Recognition of the monooxygenase HmoA by a helical minibinder

The surface that this binder covers on HmoA, a heme-degrading monooxygenase from Geodermatophilaceae, runs from a helical stretch across a loop and onto a strand. It presents charged and nonpolar side chains along with exposed backbone.

Target sequence: MMTVLTTSKLRPGGEAEWDAAMRERFESAQRKPGWVSGQLLTPEDDPLSRVIVGTWNSREDWMAWHDDPAFLEKRTLLERLESAPNVTRWFHVVADARAGG

Starting binder, 81 residues: RTDEEEEAYGRASLEANGMSEEVQERFVRLLRSAYSPDIPAAIEEAFEGLSPEEILQVSFALRARSKSPEFRRQVREYVLR

Predicted structure:
Amino acid sequence: MMTVLTTSKLRPGGEAEWDAAMRERFESAQRKPGWVSGQLLTPEDDPLSRVIVGTWNSREDWMAWHDDPAFLEKRTLLERLESAPNVTRWFHVVADARAGG
Amino acid sequence: RTDEEEEAYGRASLEANGMSEEVQERFVRLLRSAYSPDIPAAIEEAFEGLSPEEILQVSFALRARSKSPEFRRQVREYVLR
């Protein structure tokens, strides 16, 4: 099980459009084989930053998702709304605990 | 976007992710190899000597930039070995 953490920097004024496009990407991704969970985060003190947390059953499933036409369709739009290239890190999940459970 | 613009964006992305100029050059060579007569050999040559992290970063940068689905598939298969 693998978690991918991506930091995005948004252009001022592009937040609503970027958020809408990313919500659509989340909706599509959760229907793909191997999707486990995800969160879209904004730091409390930085309204122009986003942190995308996605957990997949495997690296293979995550990589296959990047060939999905729905993912590729949004690429240019998201990049136009960002002020810098994304920073991405990959993690092996060593523990996964949930509330109430 | 022109091929030159895609190369520049991919290099900038790799730099932002801590990849050296040498790794950036490997990305450019790999991206330009999408229509090579021997794609497996081009992939092997581009990734020779790179760490697993560097290979993953280059492959991720390439998939957003390459216009060839077959090339992207072959790079993915190499990374998943």

All structures here are computed, and every statement about binding is a prediction from the modelled interface rather than a measurement. Each candidate carries one or more swaps and is compared with the template, the best design up to that point.

The first candidate combines Y9S, N17H and L80S, and computed binding goes down sharply. In the template's first helix, Tyr9 rests against target Glu79 and Pro85, while Asn17 hydrogen-bonds to the backbone of target Asn86 and Thr88. Binder Leu80, in the fifth helix, covers target Arg59, Glu60 and Met63. The candidate has no reliable bound arrangement, and no single swap can be blamed.

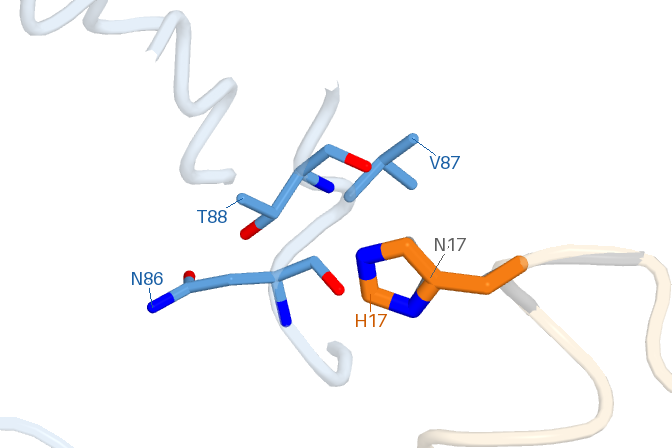
N17H is overlaid on the template's pose beside target Asn86, Val87 and Thr88, with the old side chain gray, the new one orange and the target blue. Only one of the repeated predictions is pictured each time, with dashes for its possible hydrogen bonds; only those that persist from model to model count as bonds in the text.

With F27Y, L31H and F60Y, predicted affinity is higher, and this candidate becomes the template. Binder positions 27 and 31, in the second helix, make no lasting contact with HmoA. In the fourth helix, Tyr60 lies against target Trp62, His66, Thr88 and Trp90, just as phenylalanine does. It adds a hydroxyl capable of hydrogen bonding, but the contacts do not reveal which swap helps.

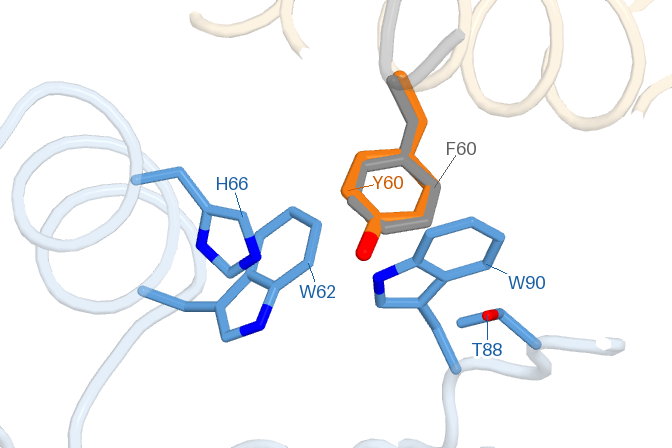
F60Y is shown among target Trp62, His66, Thr88 and Trp90.

The N17K candidate is expected to be a much weaker binder. Asparagine's short amide can both donate and accept hydrogen bonds, which suits the exposed target backbone. Lysine is longer, charged and only a donor, which may be why the binder can no longer be placed with confidence.

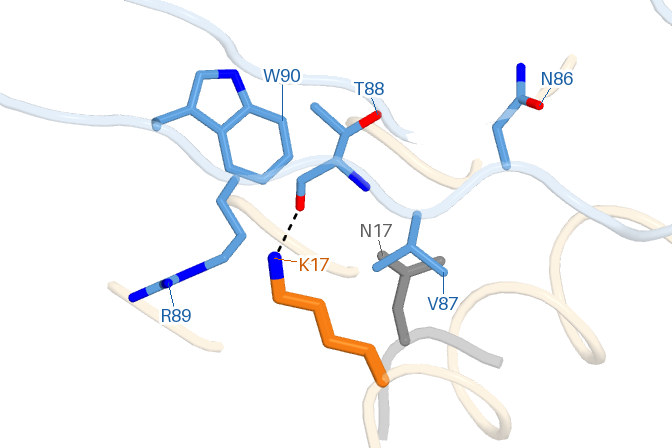
N17K appears beside the target segment from Asn86 to Trp90.

L62A improves the modelled interface greatly and is carried into the template. Neither leucine nor alanine at this fourth-helix position steadily touches the target. Elsewhere, binder Arg63 loses a hydrogen bond to the backbone of target Met63, and binder Arg72 approaches the like-charged target Arg75. Neither change explains the gain, though a smaller side chain might let the binder's helices settle differently.

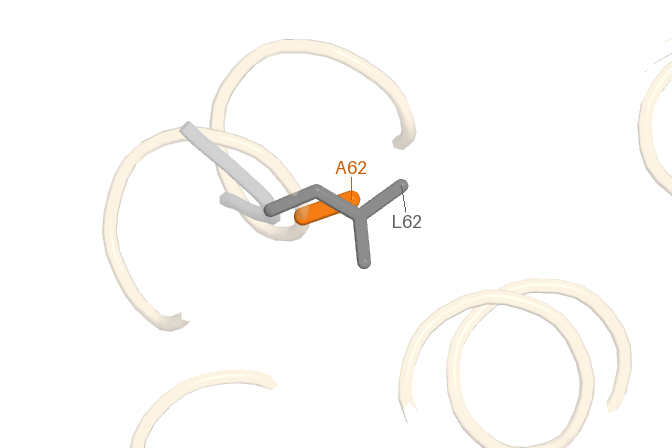
L62A is shown with no target residue near enough to draw.

Together, H31L, P52S and V79A send computed binding far down. Binder positions 31 and 52 stay off the interface, while Ala79 in the fifth helix still meets target Met63, with less nonpolar surface to offer than valine. A hydrogen bond that the current template makes from Tyr60 to target His66 disappears. Poorer packing or a shifted fold could be responsible.

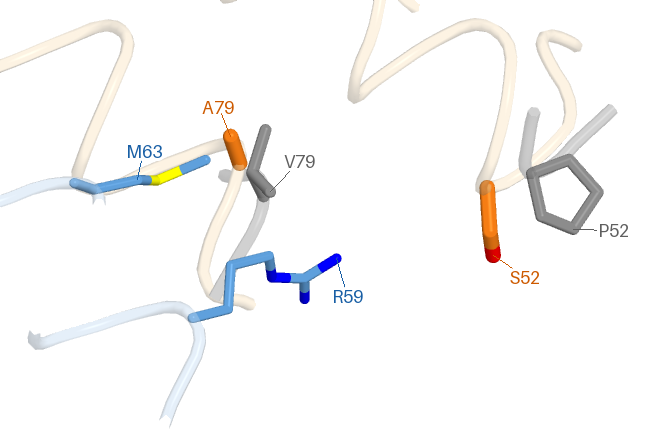
V79A and P52S are shown with target Arg59 and Met63.

S13V leaves predicted affinity about the same, so the template stands. Serine in the first helix only grazes target Pro85 and Asn86. Valine packs against the proline, as does binder Ala16, but binder Tyr9 lets go of it, suggesting an even trade.

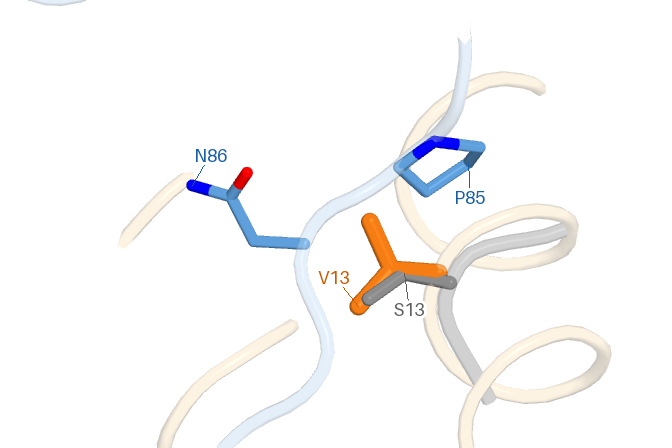
S13V appears beside target Pro85 and Asn86.

The modelled interface deteriorates with Q57D. Gln57, in the binder's fourth helix, hydrogen-bonds to the backbone of target Thr88 and leans on target Trp90. Aspartate, shorter and lacking an amide donor, scarcely reaches either. Binder Leu56 also slips off that tryptophan, and Tyr60 loses its hydrogen bond.

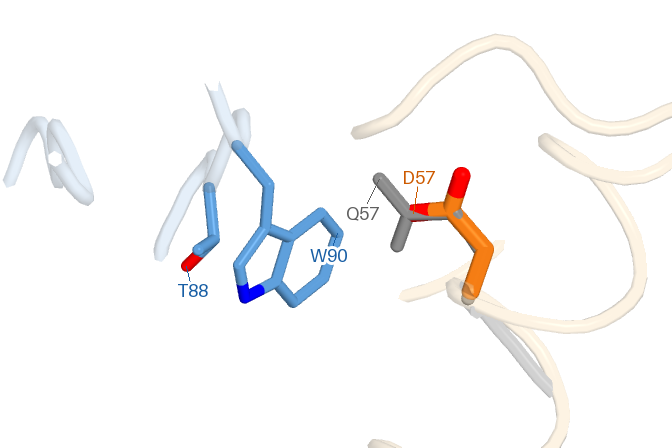
Q57D is shown with target Thr88 and Trp90.

Computed binding holds steady with R72N, which is not retained. From the fifth helix, binder Arg72 forms a salt bridge with target Asp67 and a hydrogen bond to the backbone of target His66, but also sits near target Arg75. Asparagine gives up attraction and repulsion alike, and the two may cancel.

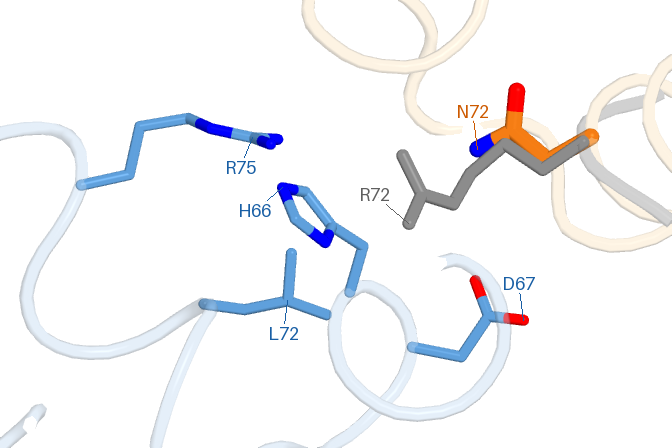
R72N is shown with target His66, Asp67, Leu72 and Arg75.

Predicted affinity is much lower for S13N, L56V and Q57S. Binder Asn13 gains a hydrogen bond to the backbone of target Asn86, while Asn17 loses its own to that residue. Val56 keeps leucine's partners, target Arg59 and Trp90, but Ser57 gives up the bond to target Thr88, and binder Tyr60 loosens. The hold on the strand appears to suffer, although the swaps' shares cannot be separated.

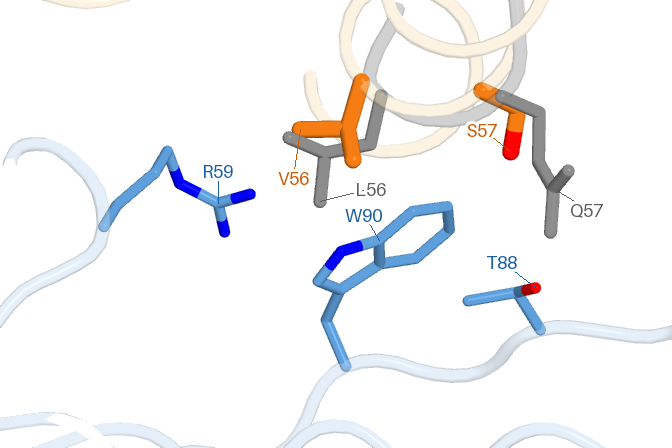
L56V and Q57S appear with target Arg59, Thr88 and Trp90.

N17Y is expected to make a weaker binder. Tyrosine lies against target Val87 and Arg89 but forfeits asparagine's hydrogen bonds to the backbone, and binder Tyr60 parts from target His66. Ring packing seems a poor substitute for the amide's directed bonds.

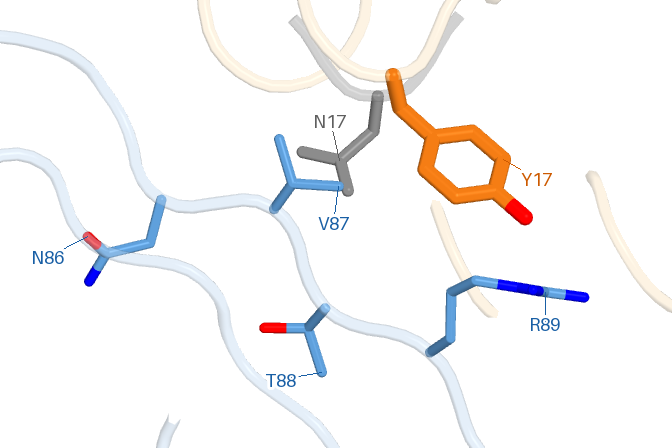
N17Y is shown beside target Asn86, Val87, Thr88 and Arg89.

With S13H, R65N and R72Y, the modelled interface deteriorates severely. Binder His13 remains marginal, Asn65 in the fourth helix loses arginine's salt bridge to target Glu79, and Tyr72 loses the one to target Asp67. Binder Arg63 also leaves target Met63 and Asp67. Since other swaps at 13 and 72 are tolerated, R65N is a plausible cause, but it is not tested alone.

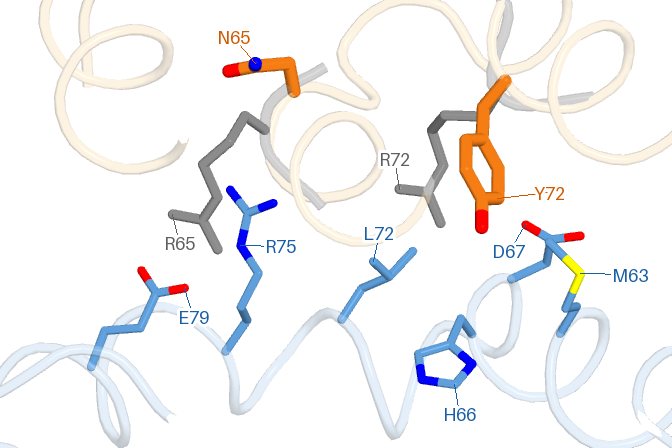
R72Y and R65N appear with target Met63, His66, Asp67, Leu72, Arg75 and Glu79.

Computed binding goes down steeply with Y9N, R76E and L80Y, and no dependable complex emerges. In the template's fifth helix, Arg76 pairs with target Glu60 and rests on target Met63. Glutamate there would face a like charge, while the other swaps alter packing at both ends of the binder. Any of these could contribute.

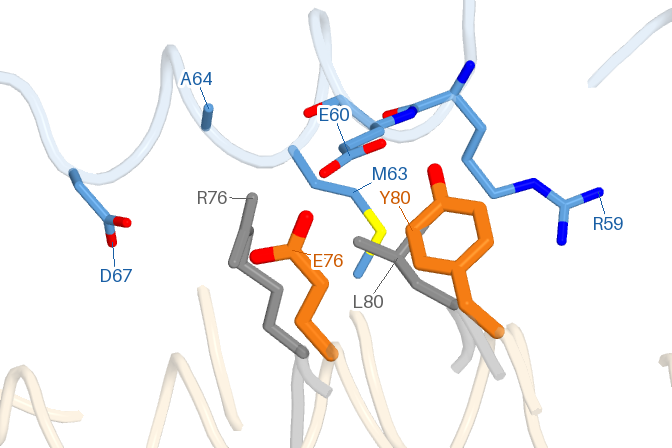
L80Y and R76E are shown with target Arg59, Glu60, Met63, Ala64 and Asp67.

The candidate bearing R1M, L56D and L80A has far lower predicted affinity. Binder Met1 lacks arginine's salt bridge to target Glu79, and Ala80 hardly reaches the helix that leucine covers. Binder Asp56 gains a salt bridge with target Arg59 but puts a charge against target Trp90. The new pairing apparently cannot repay the lost nonpolar contact.

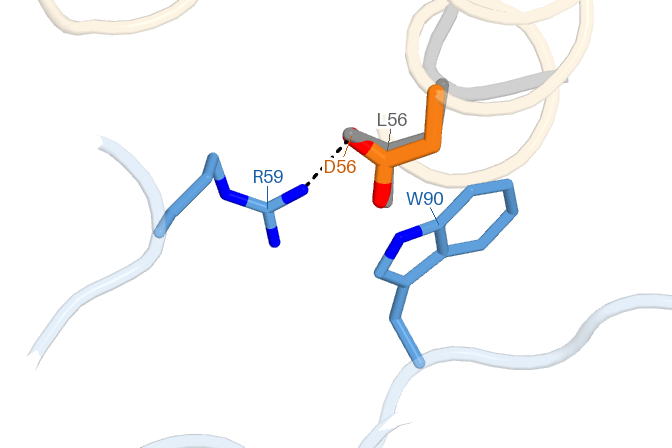
L56D appears with target Arg59 and Trp90.

L80R alone lowers computed binding. Arginine keeps contact with target Glu60, without forming a salt bridge, and loses target Arg59 and Met63. This patch seems to prefer leucine, which can lie against methionine and the hydrocarbon stems of the charged residues.

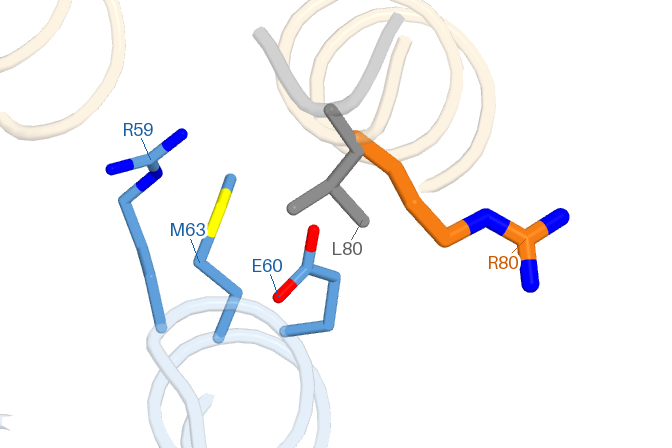
L80R is shown with target Arg59, Glu60 and Met63.

After Y60L, predicted affinity is essentially unchanged, and the template keeps tyrosine. Leucine loses target His66 but still meets target Trp62, Thr88 and Trp90. Nonpolar filling may be the main need here, although new bonds from binder Arg63 to the target Met63 backbone and from binder Arg76 to target Asp67 could compensate.

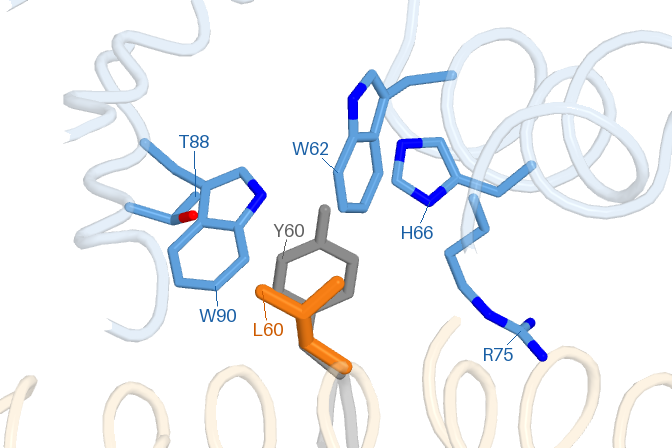
Y60L is shown among target Trp62, His66, Arg75, Thr88 and Trp90.

The L56F candidate is expected to be a far weaker binder. Phenylalanine retains target Arg59 and Trp90 and extends to Trp62 and Met63. However, binder Gln57 loses its hydrogen bond to target Thr88, and binder Tyr60 separates from target His66. The larger ring probably wins its contacts by displacing its neighbours.

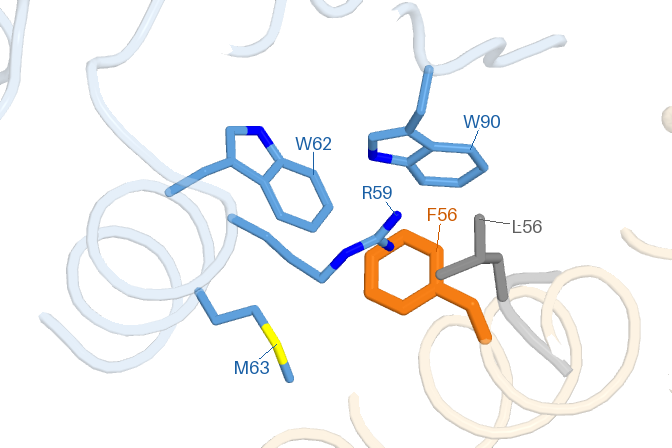
L56F appears with target Arg59, Trp62, Met63 and Trp90.

A12L makes little difference to the modelled interface and is not kept. Alanine and leucine at this first-helix position both merely brush target Pro85, so the added bulk seems to find nothing to fill.

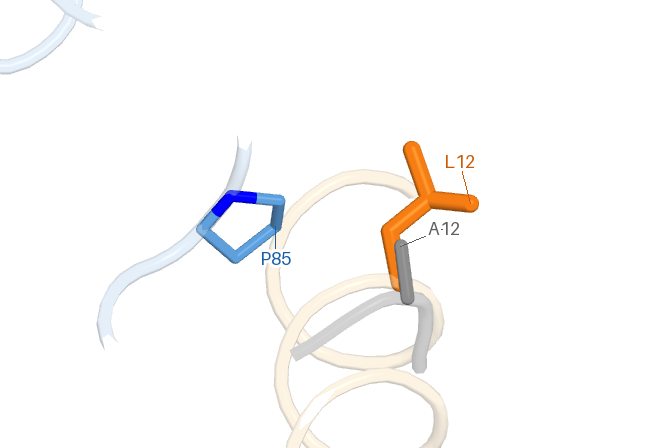
A12L is shown near target Pro85.

With R1M alone, computed binding stays level and the template is unchanged. The salt bridge from the binder's terminal loop to target Glu79 thus appears dispensable. This points to L56D, L80A or both as the cause of the earlier decline involving R1M.

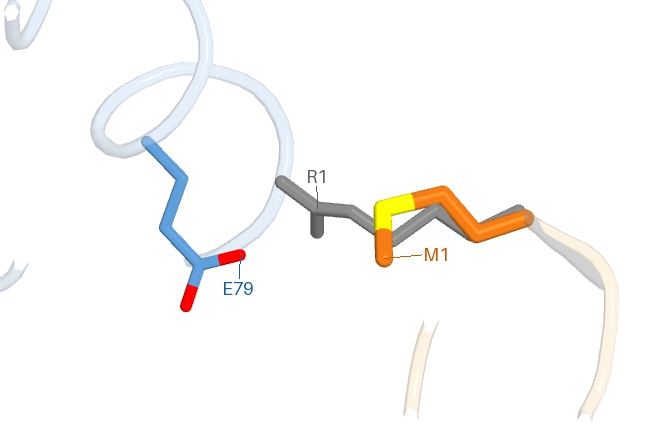
R1M is shown with target Glu79.

Y27F, H31F and Y60L together give about the same predicted affinity and are not adopted. Binder positions 27 and 31 still have no steady target partner, and Leu60 again keeps the target's tryptophans and Thr88 while losing His66. The polar groups at these binder positions seem unnecessary in this setting.

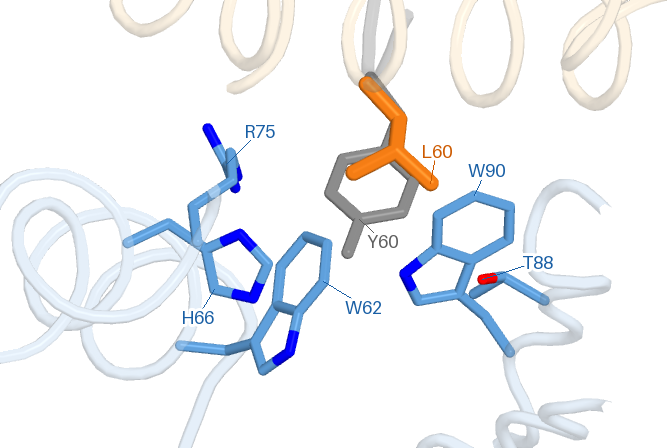
Y60L appears with target Trp62, His66, Arg75, Thr88 and Trp90.

The best design overall carries F27Y, L31H, F60Y and L62A. Its interface is modelled with confidence, and its predicted affinity is much higher than that of the starting binder.

Final sequence: RTDEEEEAYGRASLEANGMSEEVQERYVRLHRSAYSPDIPAAIEEAFEGLSPEEILQVSYAARARSKSPEFRRQVREYVLR

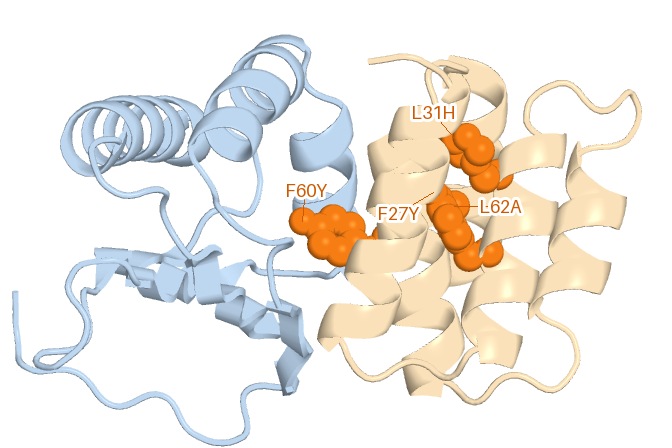
The whole final complex shows the target in pale blue and the binder in pale orange, with the side chains that differ from the start as orange spheres.

The predictions favor a binder that meets the target backbone at Asn86 and Thr88 with the amides of Asn17 and Gln57, and fits nonpolar side chains against the nearby helix and strand. Binder Leu56 suits target Arg59 and Trp90, tyrosine or leucine at binder position 60 suits the target's tryptophans, and binder Leu80 suits the patch around target Met63. Alanine is favored over leucine at binder position 62, despite making no steady target contact. Binder Tyr9, Arg65, Arg76 and Val79 are prudent to keep, though the evidence comes only from combined swaps, whereas positions 1, 12, 13 and 72 each tolerate a change. The predictions argue against replacing the amide at 17, shortening the side chain at 57, crowding 56 with a ring, or placing a long charged residue at 80.